# Questions at a Rieske Surface: Replacements in a Minibinder, Round by Round

The target is the Rieske iron-sulfur subunit of the cytochrome bc1 complex from Actinomycetota, a protein that carries an iron-sulfur cluster.

Target sequence: MSAVGGAGGGRTAVADVDASAPVGTVVPAELDGLPVTVVRHEGGWVVVDDECTHAACPFGADGEVFDGHVLACNCHGSEFDLRTGEVLLGPAERALTVRALAVVEGRLVVAGDGPADRP

Starting minibinder, 66 residues: PATLLLKINAEYFLKILKKDRSRKARKRFFRFFRILIRELEKQGGDEEIKEEAKKITQEISKYFPD

Folding the sequences together gives this model.
Amino acid sequence: MSAVGGAGGGRTAVADVDASAPVGTVVPAELDGLPVTVVRHEGGWVVVDDECTHAACPFGADGEVFDGHVLACNCHGSEFDLRTGEVLLGPAERALTVRALAVVEGRLVVAGDGPADRP
Amino acid sequence: PATLLLKINAEYFLKILKKDRSRKARKRFFRFFRILIRELEKQGGDEEIKEEAKKITQEISKYFPD
Repeated sequence: MSAVGGAGGGRTAVADVDASAPVGTVVPAELDGLPVTVVRHEGGWVVVDDECTHAACPFGADGEVFDGHVLACNCHGSEFDLRTGEVLLGPAERALTVRALAVVEGRLVVAGDGPADRP
Repeated sequence: PATLLLKINAEYFLKILKKDRSRKARKRFFRFFRILIRELEKQGGDEEIKEEAKKITQEISKYFPD
């Protein structure tokens, strides 16, 4: 049985993280060799690409959680809804790809084996 | 109007940000501005306030291409 959570080669864990980490936790990480940012918001754990869609500023350095579910980029002030990836405030115009994470045996893994199975 | 308050504060902080170009100063401004937007939205006019805020952040971003 495979609990594959990422691209490239069957790796299942994104980060070792304390599941009790508070809402607002923002941790740089790697998924299959690519930089990503892991975020705890009020709805759970998610992972996004590390780059803000406006000017590629890294969320690991410039990201902050507001209002329980908003990922703000403090580089130029863009805001995104971590529940959907939707832009809530520009200058960014493109949504984030947001992937839910599950805690499995103390590790964060991409939830489900088929992103296409989710709306 | 609430949108004028956004503009006045943005102009004030842009003057500061032109002199202190650190990421720390920029982060402090955007945190403050984000709080100000939410305070003004409590009074109504969310859409108008968000639209003006978008114009302001787009304008400020021209001074900080990175």

How does this starting design sit? Two of its helices do most of the work. Helix 2 brings a row of positive charges to an acidic surface: the binder's R23 pairs with the target's D62, R31 with E64, R34 with E79, and R38 with both D67 and E79. Among them, the binder's F30 packs against the target's C75, H76 and G77. Helix 3 meets the target's loops, where T57 hydrogen-bonds to the backbone of G90 and Q58 rests on P91. In the loop after helix 3, the backbone of F64 hydrogen-bonds to H76.

The structures here are computed, and every claim about binding comes from a structure prediction model, not from a laboratory measurement. Whether any of these designs really binds is unknown. Each round starts from the baseline, the best design so far.

## Round 1: F to M at position 64

What happens when the loop's aromatic ring gives way to a flexible, sulfur-containing chain? In the baseline, F64 offers the target's H76 a hydrogen bond from its backbone.

The replacement is predicted to impair binding, so F64 stays. Yet M64 keeps the same backbone hydrogen bond. The listed contacts don't explain the drop; the lost ring is the visible difference.

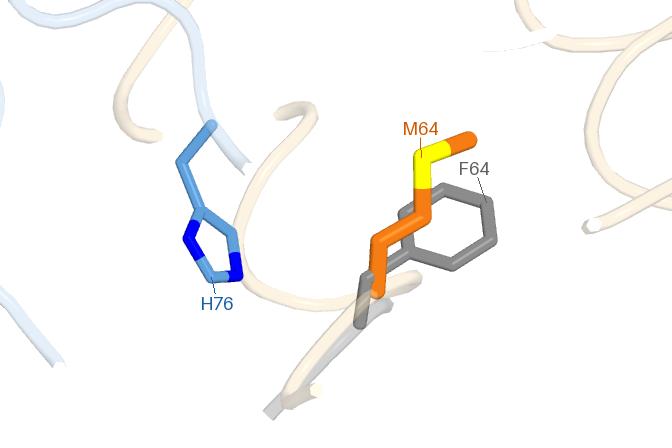
Position 64 with F to M, near the target's H76: old side chain gray, new one orange, target blue. Each close-up shows one of several predicted models, with close polar atoms joined by dashes; the text counts only contacts that most of the models share.

## Round 2: R to F at position 38

Does this end of helix 2 need a charge, or would a ring serve? The baseline's R38 packs on the target's D67 and forms salt bridges with D67 and E79.

Predicted affinity falls, and R38 is kept. F38 packs on F66 and D67 but can pair with neither acid, and that lost charge probably matters.

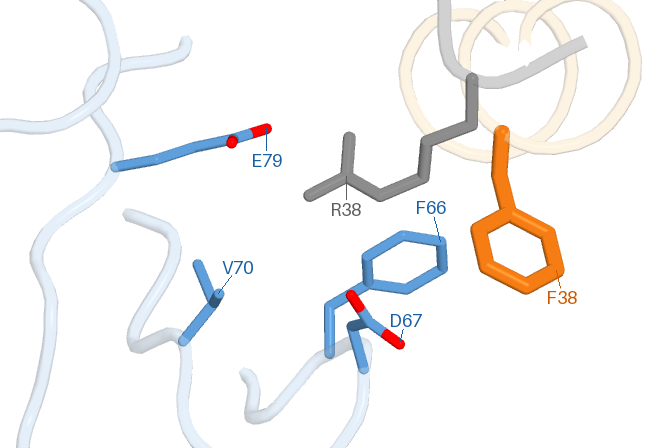
R to F at position 38, with the target's F66, D67, V70 and E79.

## Round 3: R to Y at position 38 and K to L at position 54

What if the ring carries a hydroxyl, and helix 3 changes too? R38 holds its salt bridges to the target's D67 and E79, while K54 only grazes L89 and G90.

The pair is computed to be strongly unfavorable, and the baseline stands. Y38 packs on F66 and L54 on G90. Losing both salt bridges again is a likely part of the cause, though the share of each replacement is unknown.

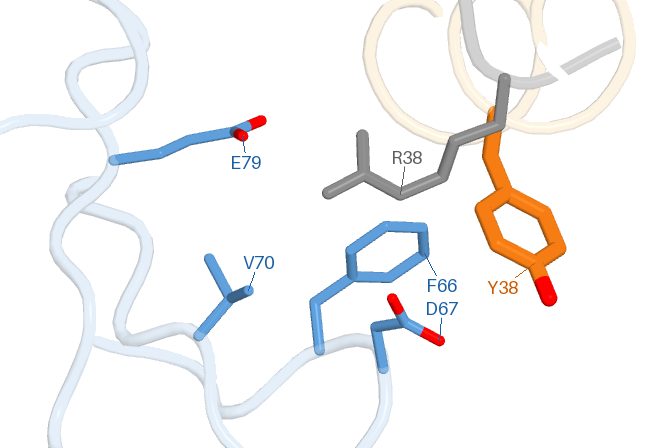
R to Y at position 38, with the target's F66, D67, V70 and E79.

## Round 4: F to S at position 64

Back to the loop: how little side chain can position 64 carry? F64 still has its backbone hydrogen bond to the target's H76.

Very little, it seems: the predicted effect is strongly negative, and F64 remains. S64 has only slight contact with C75 and H76, and the hydrogen bond is gone. A small, polar side chain probably leaves this spot underfilled.

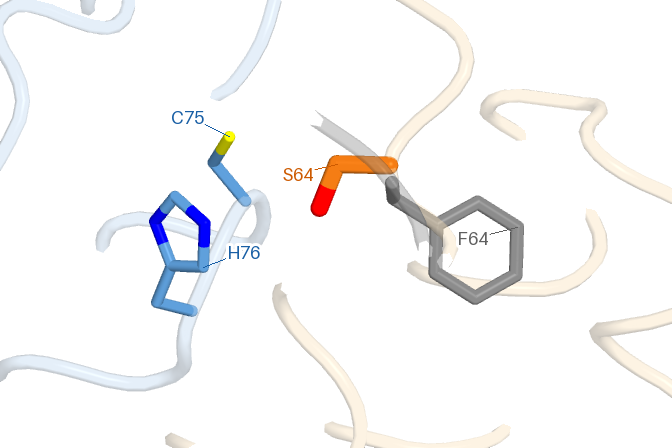
F to S at position 64, near the target's C75 and H76, with the old binder laid onto the new pose.

## Round 5: F to W at position 30

Would a larger aromatic residue do more in the middle of helix 2? F30 packs on the target's C75, H76 and G77.

The replacement is predicted to impair binding, and the baseline keeps F30. Oddly, W30 touches more: it packs on N74 as well, and its side chain hydrogen-bonds to the backbone of C75. The contacts don't explain the result; the extra bulk may carry a cost they don't show.

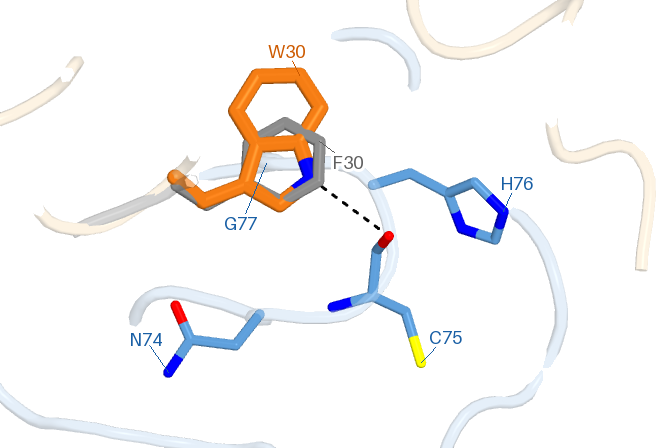
F to W at position 30, with the target's N74, C75, H76 and G77.

## Round 6: S to A at position 61

What does one hydroxyl contribute? S61, on helix 3, packs on the target's H76.

Without it, predicted affinity rises, and A61 joins the baseline. A61 makes the same contact with H76, so the listed contacts don't account for the gain. One possibility is that a nonpolar side chain is simply easier to bury here.

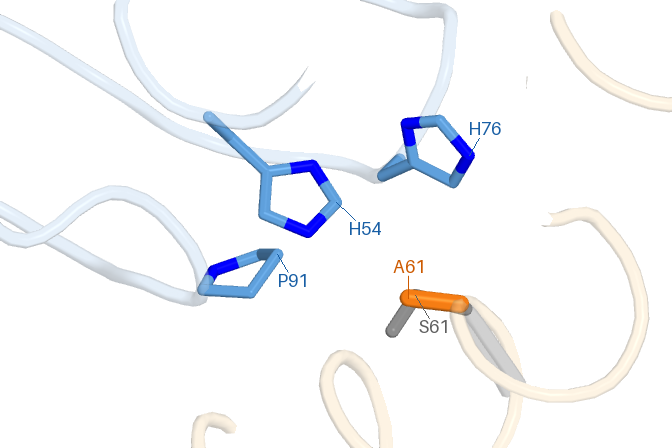
S to A at position 61, near the target's H54, H76 and P91.

## Round 7: R to I at position 34, K to R at position 50 and T to S at position 57

Can three changes at once rebalance the interface? R34 packs on the target's F66, A72 and E79, hydrogen-bonds to N74 and pairs with E79. K50 lies lightly against L88 and L89, and T57 hydrogen-bonds to the backbone of G90.

Together they are computed to be highly unfavorable, and none is kept. I34 packs only on F66, and S57 loses its hydrogen bond. There are gains too: R50 pairs with E79, and the binder's K27 with D62. The losses probably outweigh them, but the round cannot say which replacement hurts most.

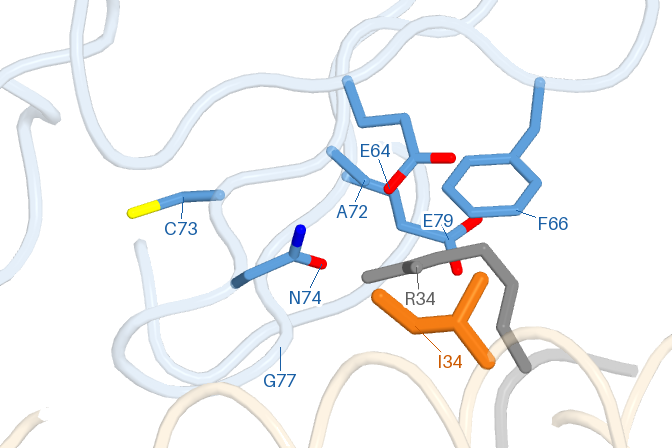
R to I at position 34, with the target's E64, F66, A72, C73, N74, G77 and E79.

## Round 8: A to T at position 53

Is there room for a slightly larger, polar residue on helix 3? A53 lies lightly against the target's L89.

The predicted effect is negative, and A53 stays. T53 has no steady contact with the target, and the binder's Q58 loses its packing on P91, although R34 gains a hydrogen bond to the backbone of G77. The added bulk may disturb how helix 3 rests here.

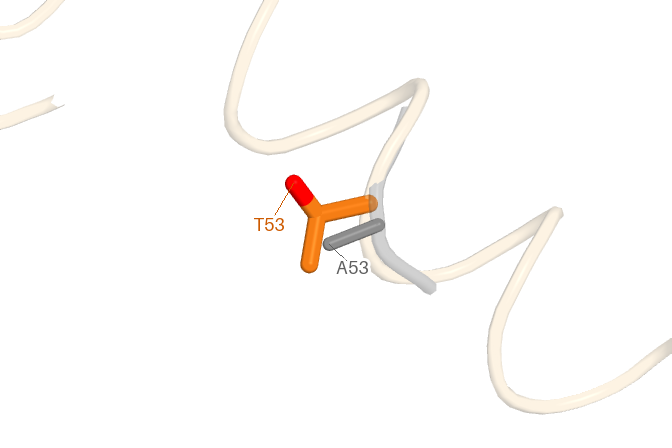
A to T at position 53, with the old binder laid onto the new pose; no target residue is close enough to be drawn.

## Round 9: K to E at position 27 and F to H at position 30

What if a positive charge turns negative while the neighboring ring becomes smaller and more polar? K27 packs on the target's N74; F30 now packs on N74, C75, H76 and G77.

The pair is predicted to impair binding severely, and the baseline is unchanged. E27 sits close to D62, negative beside negative, and H30 reaches only H76 and G77. Repulsion is a plausible contributor, but the two effects can't be separated.

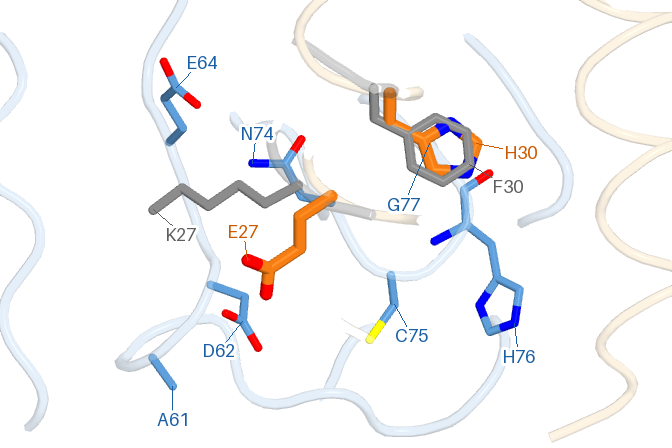
K to E at position 27 and F to H at position 30, with the target's A61, D62, E64, N74, C75, H76 and G77.

## Round 10: R to V at position 26, F to Y at position 30 and A to T at position 61

How much of this patch can change together? The side chain of R26 hydrogen-bonds to the backbone of the target's C75 and packs on it, F30 covers N74 through G77, and A61 packs on H76.

Predicted affinity falls sharply, and all three are dropped. The model doesn't settle on a trustworthy arrangement, so there are no new contacts to interpret. V26 cannot replace the charge or hydrogen bonding of R26, but the blame can't be assigned.

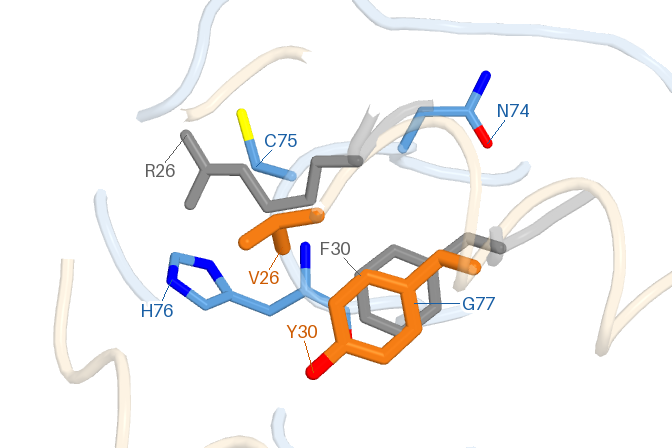
R to V at position 26 and F to Y at position 30, with the target's N74, C75, H76 and G77.

## Round 11: F to M at position 30

Can a flexible nonpolar chain stand in for the ring at position 30? F30 packs on the target's N74, C75, H76 and G77.

The replacement is computed to be unfavorable, and F30 stays. M30 holds N74 and H76 but lets go of C75 and G77, while the binder's R38 stops packing on D67. A flat ring probably covers this patch better.

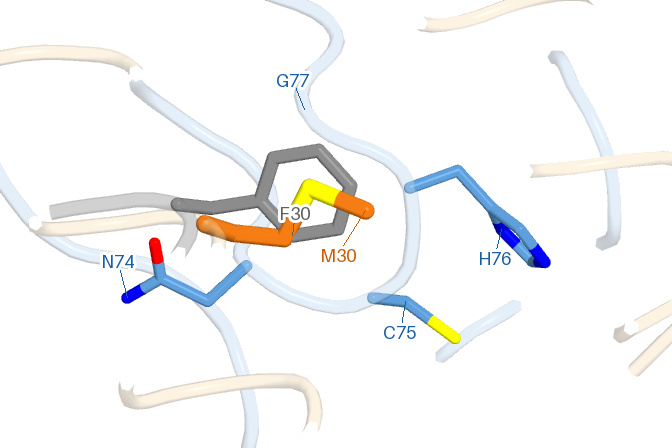
F to M at position 30, with the target's N74, C75, H76 and G77.

## Round 12: F to E at position 64

What would a negative charge do in the loop? F64 contributes its backbone hydrogen bond to the target's H76.

Binding is predicted to be greatly impaired, and the baseline holds. E64 does hydrogen-bond to H76 and pack on it, and the binder's P65 gains contact with C75. But R26 and F30 both lose their packing on C75, so the new contact may come at the neighbors' expense.

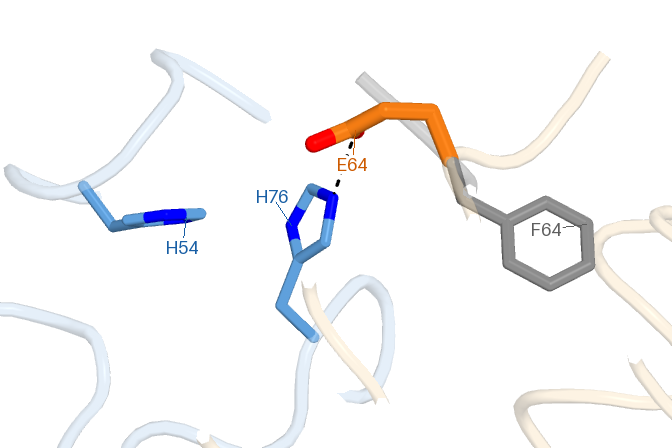
F to E at position 64, with the target's H54 and H76.

## Round 13: F to Y at position 64

Suppose the ring stays and only a hydroxyl is added? F64 has the same backbone hydrogen bond to the target's H76 as before.

Even this is predicted to impair binding, and F64 remains. Y64 keeps the hydrogen bond, so the contacts don't explain the loss. The added polar group is the only chemical difference.

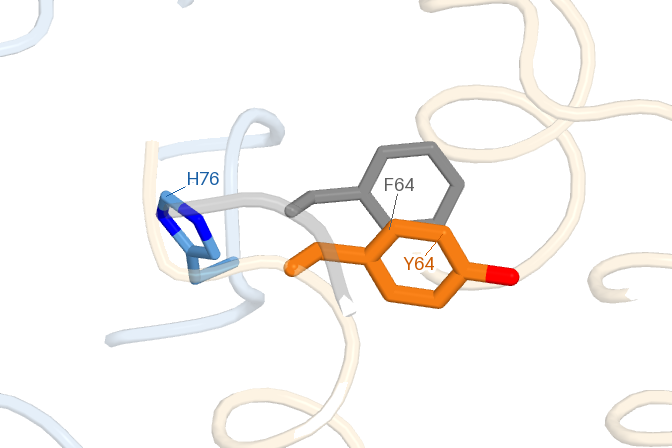
F to Y at position 64, near the target's H76.

## Round 14: I to V at position 37 and A to Y at position 61

Can a slimmer residue on helix 2 go with a much larger one on helix 3? I37 only brushes the target's L89, and A61 packs on H76.

The predicted effect is strongly negative, and neither is carried forward. No dependable arrangement emerges, so the contacts can't be read. Y61 is the larger change in size and may not fit, but that is only a guess.

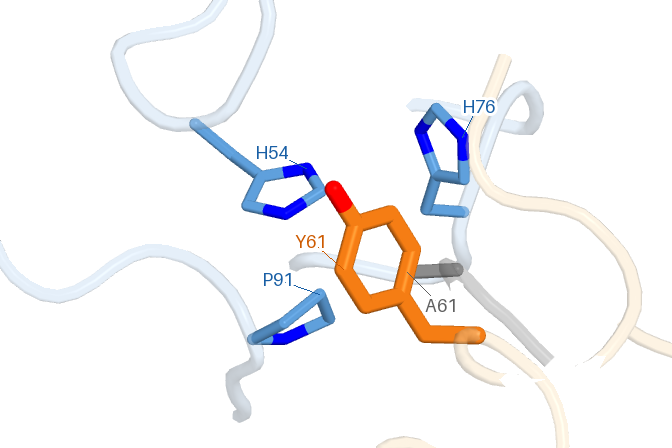
A to Y at position 61, near the target's H54, H76 and P91.

## Round 15: I to R at position 35, K to W at position 54 and Q to L at position 58

What if helix 2 gains a charge while helix 3 trades polar residues for nonpolar ones? I35 packs on the target's F66, K54 only skims L89 and G90, and Q58 packs on P91.

The trio is predicted to improve binding, and all three enter the baseline. R35 still packs on F66 and L58 on P91, while W54 now covers V87, L88, L89 and G90. That broad nonpolar contact is the clearest change and a likely contributor, though the three weren't tested apart.

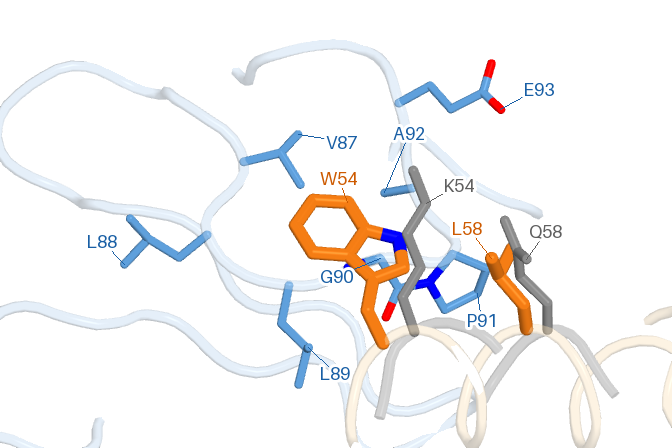
K to W at position 54 and Q to L at position 58, with the target's V87, L88, L89, G90, P91, A92 and E93.

## Round 16: R to F at position 34 and D to N at position 66

Could a ring take the place of the arginine at position 34? R34 packs on the target's F66, A72 and E79, hydrogen-bonds to N74 and pairs with E79. D66, in the end loop, lightly touches C57, C75 and H76.

The two are computed to be favorable, and both are kept. F34 packs on F66, A72, C73, N74, G77 and E79, while N66 barely meets H76. The binder's A53 now packs on L89 and T57 on G77, though R23 loses its salt bridge with D62. The ring's wide coverage probably helps, but the share of N66 is unknown.

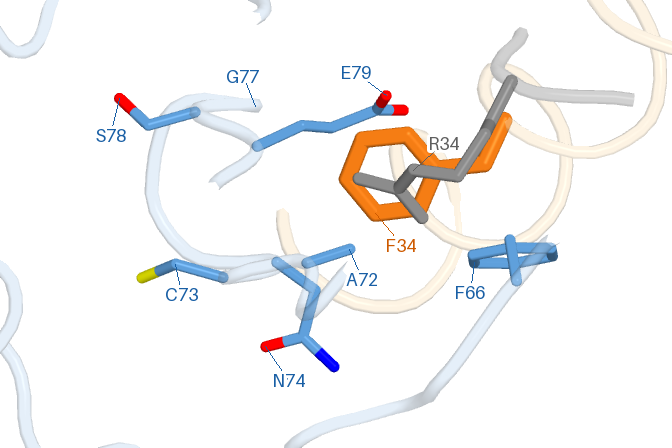
R to F at position 34, with the target's F66, A72, C73, N74, G77, S78 and E79.

## Round 17: A to L at position 53

With A53 now packing on the target's L89, would a longer nonpolar side chain hold it better?

Predicted affinity falls steeply, and A53 stays. L53 keeps no steady contact with the target. As with T53, the likeliest reading is that extra size doesn't suit this position.

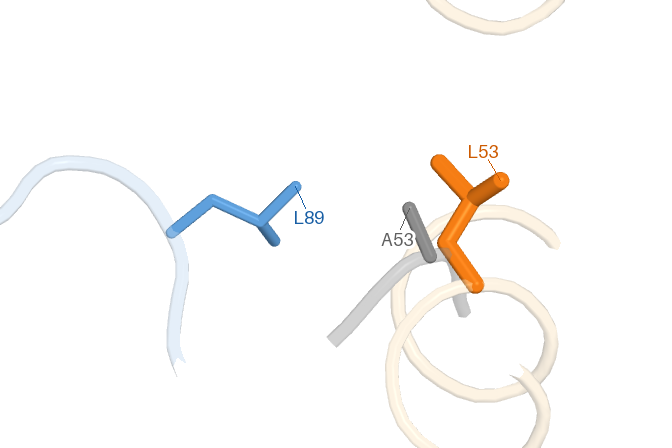
A to L at position 53, near the target's L89.

## Round 18: F to V at position 30 and T to N at position 57

Can more hydrogen bonding on helix 3 make up for a smaller residue on helix 2? F30 packs on the target's N74, C75, H76 and G77; T57 packs on G77 and hydrogen-bonds to the backbone of G90.

The pair is predicted to impair binding badly, and the baseline stands. N57 does hydrogen-bond to the backbones of G77 and G90, and R23 regains D62. But V30 touches only N74, F34 loses N74, and R35 loses both E64 and F66. Lost nonpolar cover is a plausible reason, though the two replacements came together.

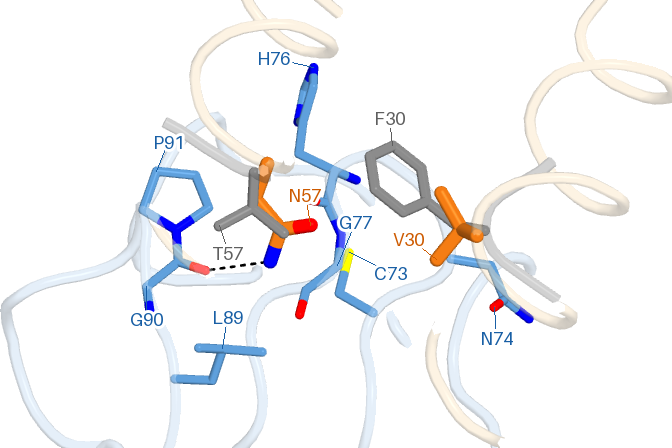
F to V at position 30 and T to N at position 57, with the target's C73, N74, H76, G77, L89, G90 and P91.

## What does this target want from a binder?

The best design overall is the baseline left standing after round 16. It carries A61, R35, W54, L58, F34 and N66, and its predicted gain over the starting design is large.

Final design: PATLLLKINAEYFLKILKKDRSRKARKRFFRFFFRLIRELEKQGGDEEIKEEAWKITLEIAKYFPN

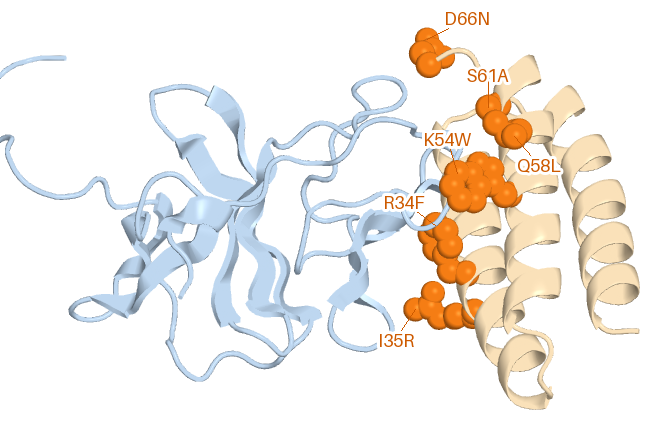
The whole final complex, target pale blue and binder pale orange, with the side chains that differ from the start as orange spheres.

So what do the predictions favor? In the middle of helix 2, they favor phenylalanine at position 30, over the target's N74 to G77. W and M each do worse alone, and H, Y and V appear only in failed combinations. Phenylalanine also serves at position 34, though it arrived with N66; isoleucine there belonged to a losing trio.

Around these rings, the target's acids call for positive charge. R38 pairs with D67 and E79, K50 with E79, R35 with E64, and K27 with D62. Removing the charge at position 38 is unfavorable by itself, and a negative charge at position 27 looks risky, though it was tried only alongside a change at position 30.

Helix 3 appears to want nonpolar cover over the target's V87 to P91, from W54 and L58, with the caution that they arrived together with R35. Small residues suit its tighter positions: A53 outdoes both T and L, and A61 outdoes S. T57 is best left alone on present evidence, since S and N were tried only in combinations.

In the end loop, F64 outperforms M, S, E and Y. M and Y keep its backbone hydrogen bond to H76 and still do worse, so that bond isn't enough. The wider caution is the same: a new contact, even a hydrogen bond, doesn't guarantee a better prediction when it costs the neighbors theirs.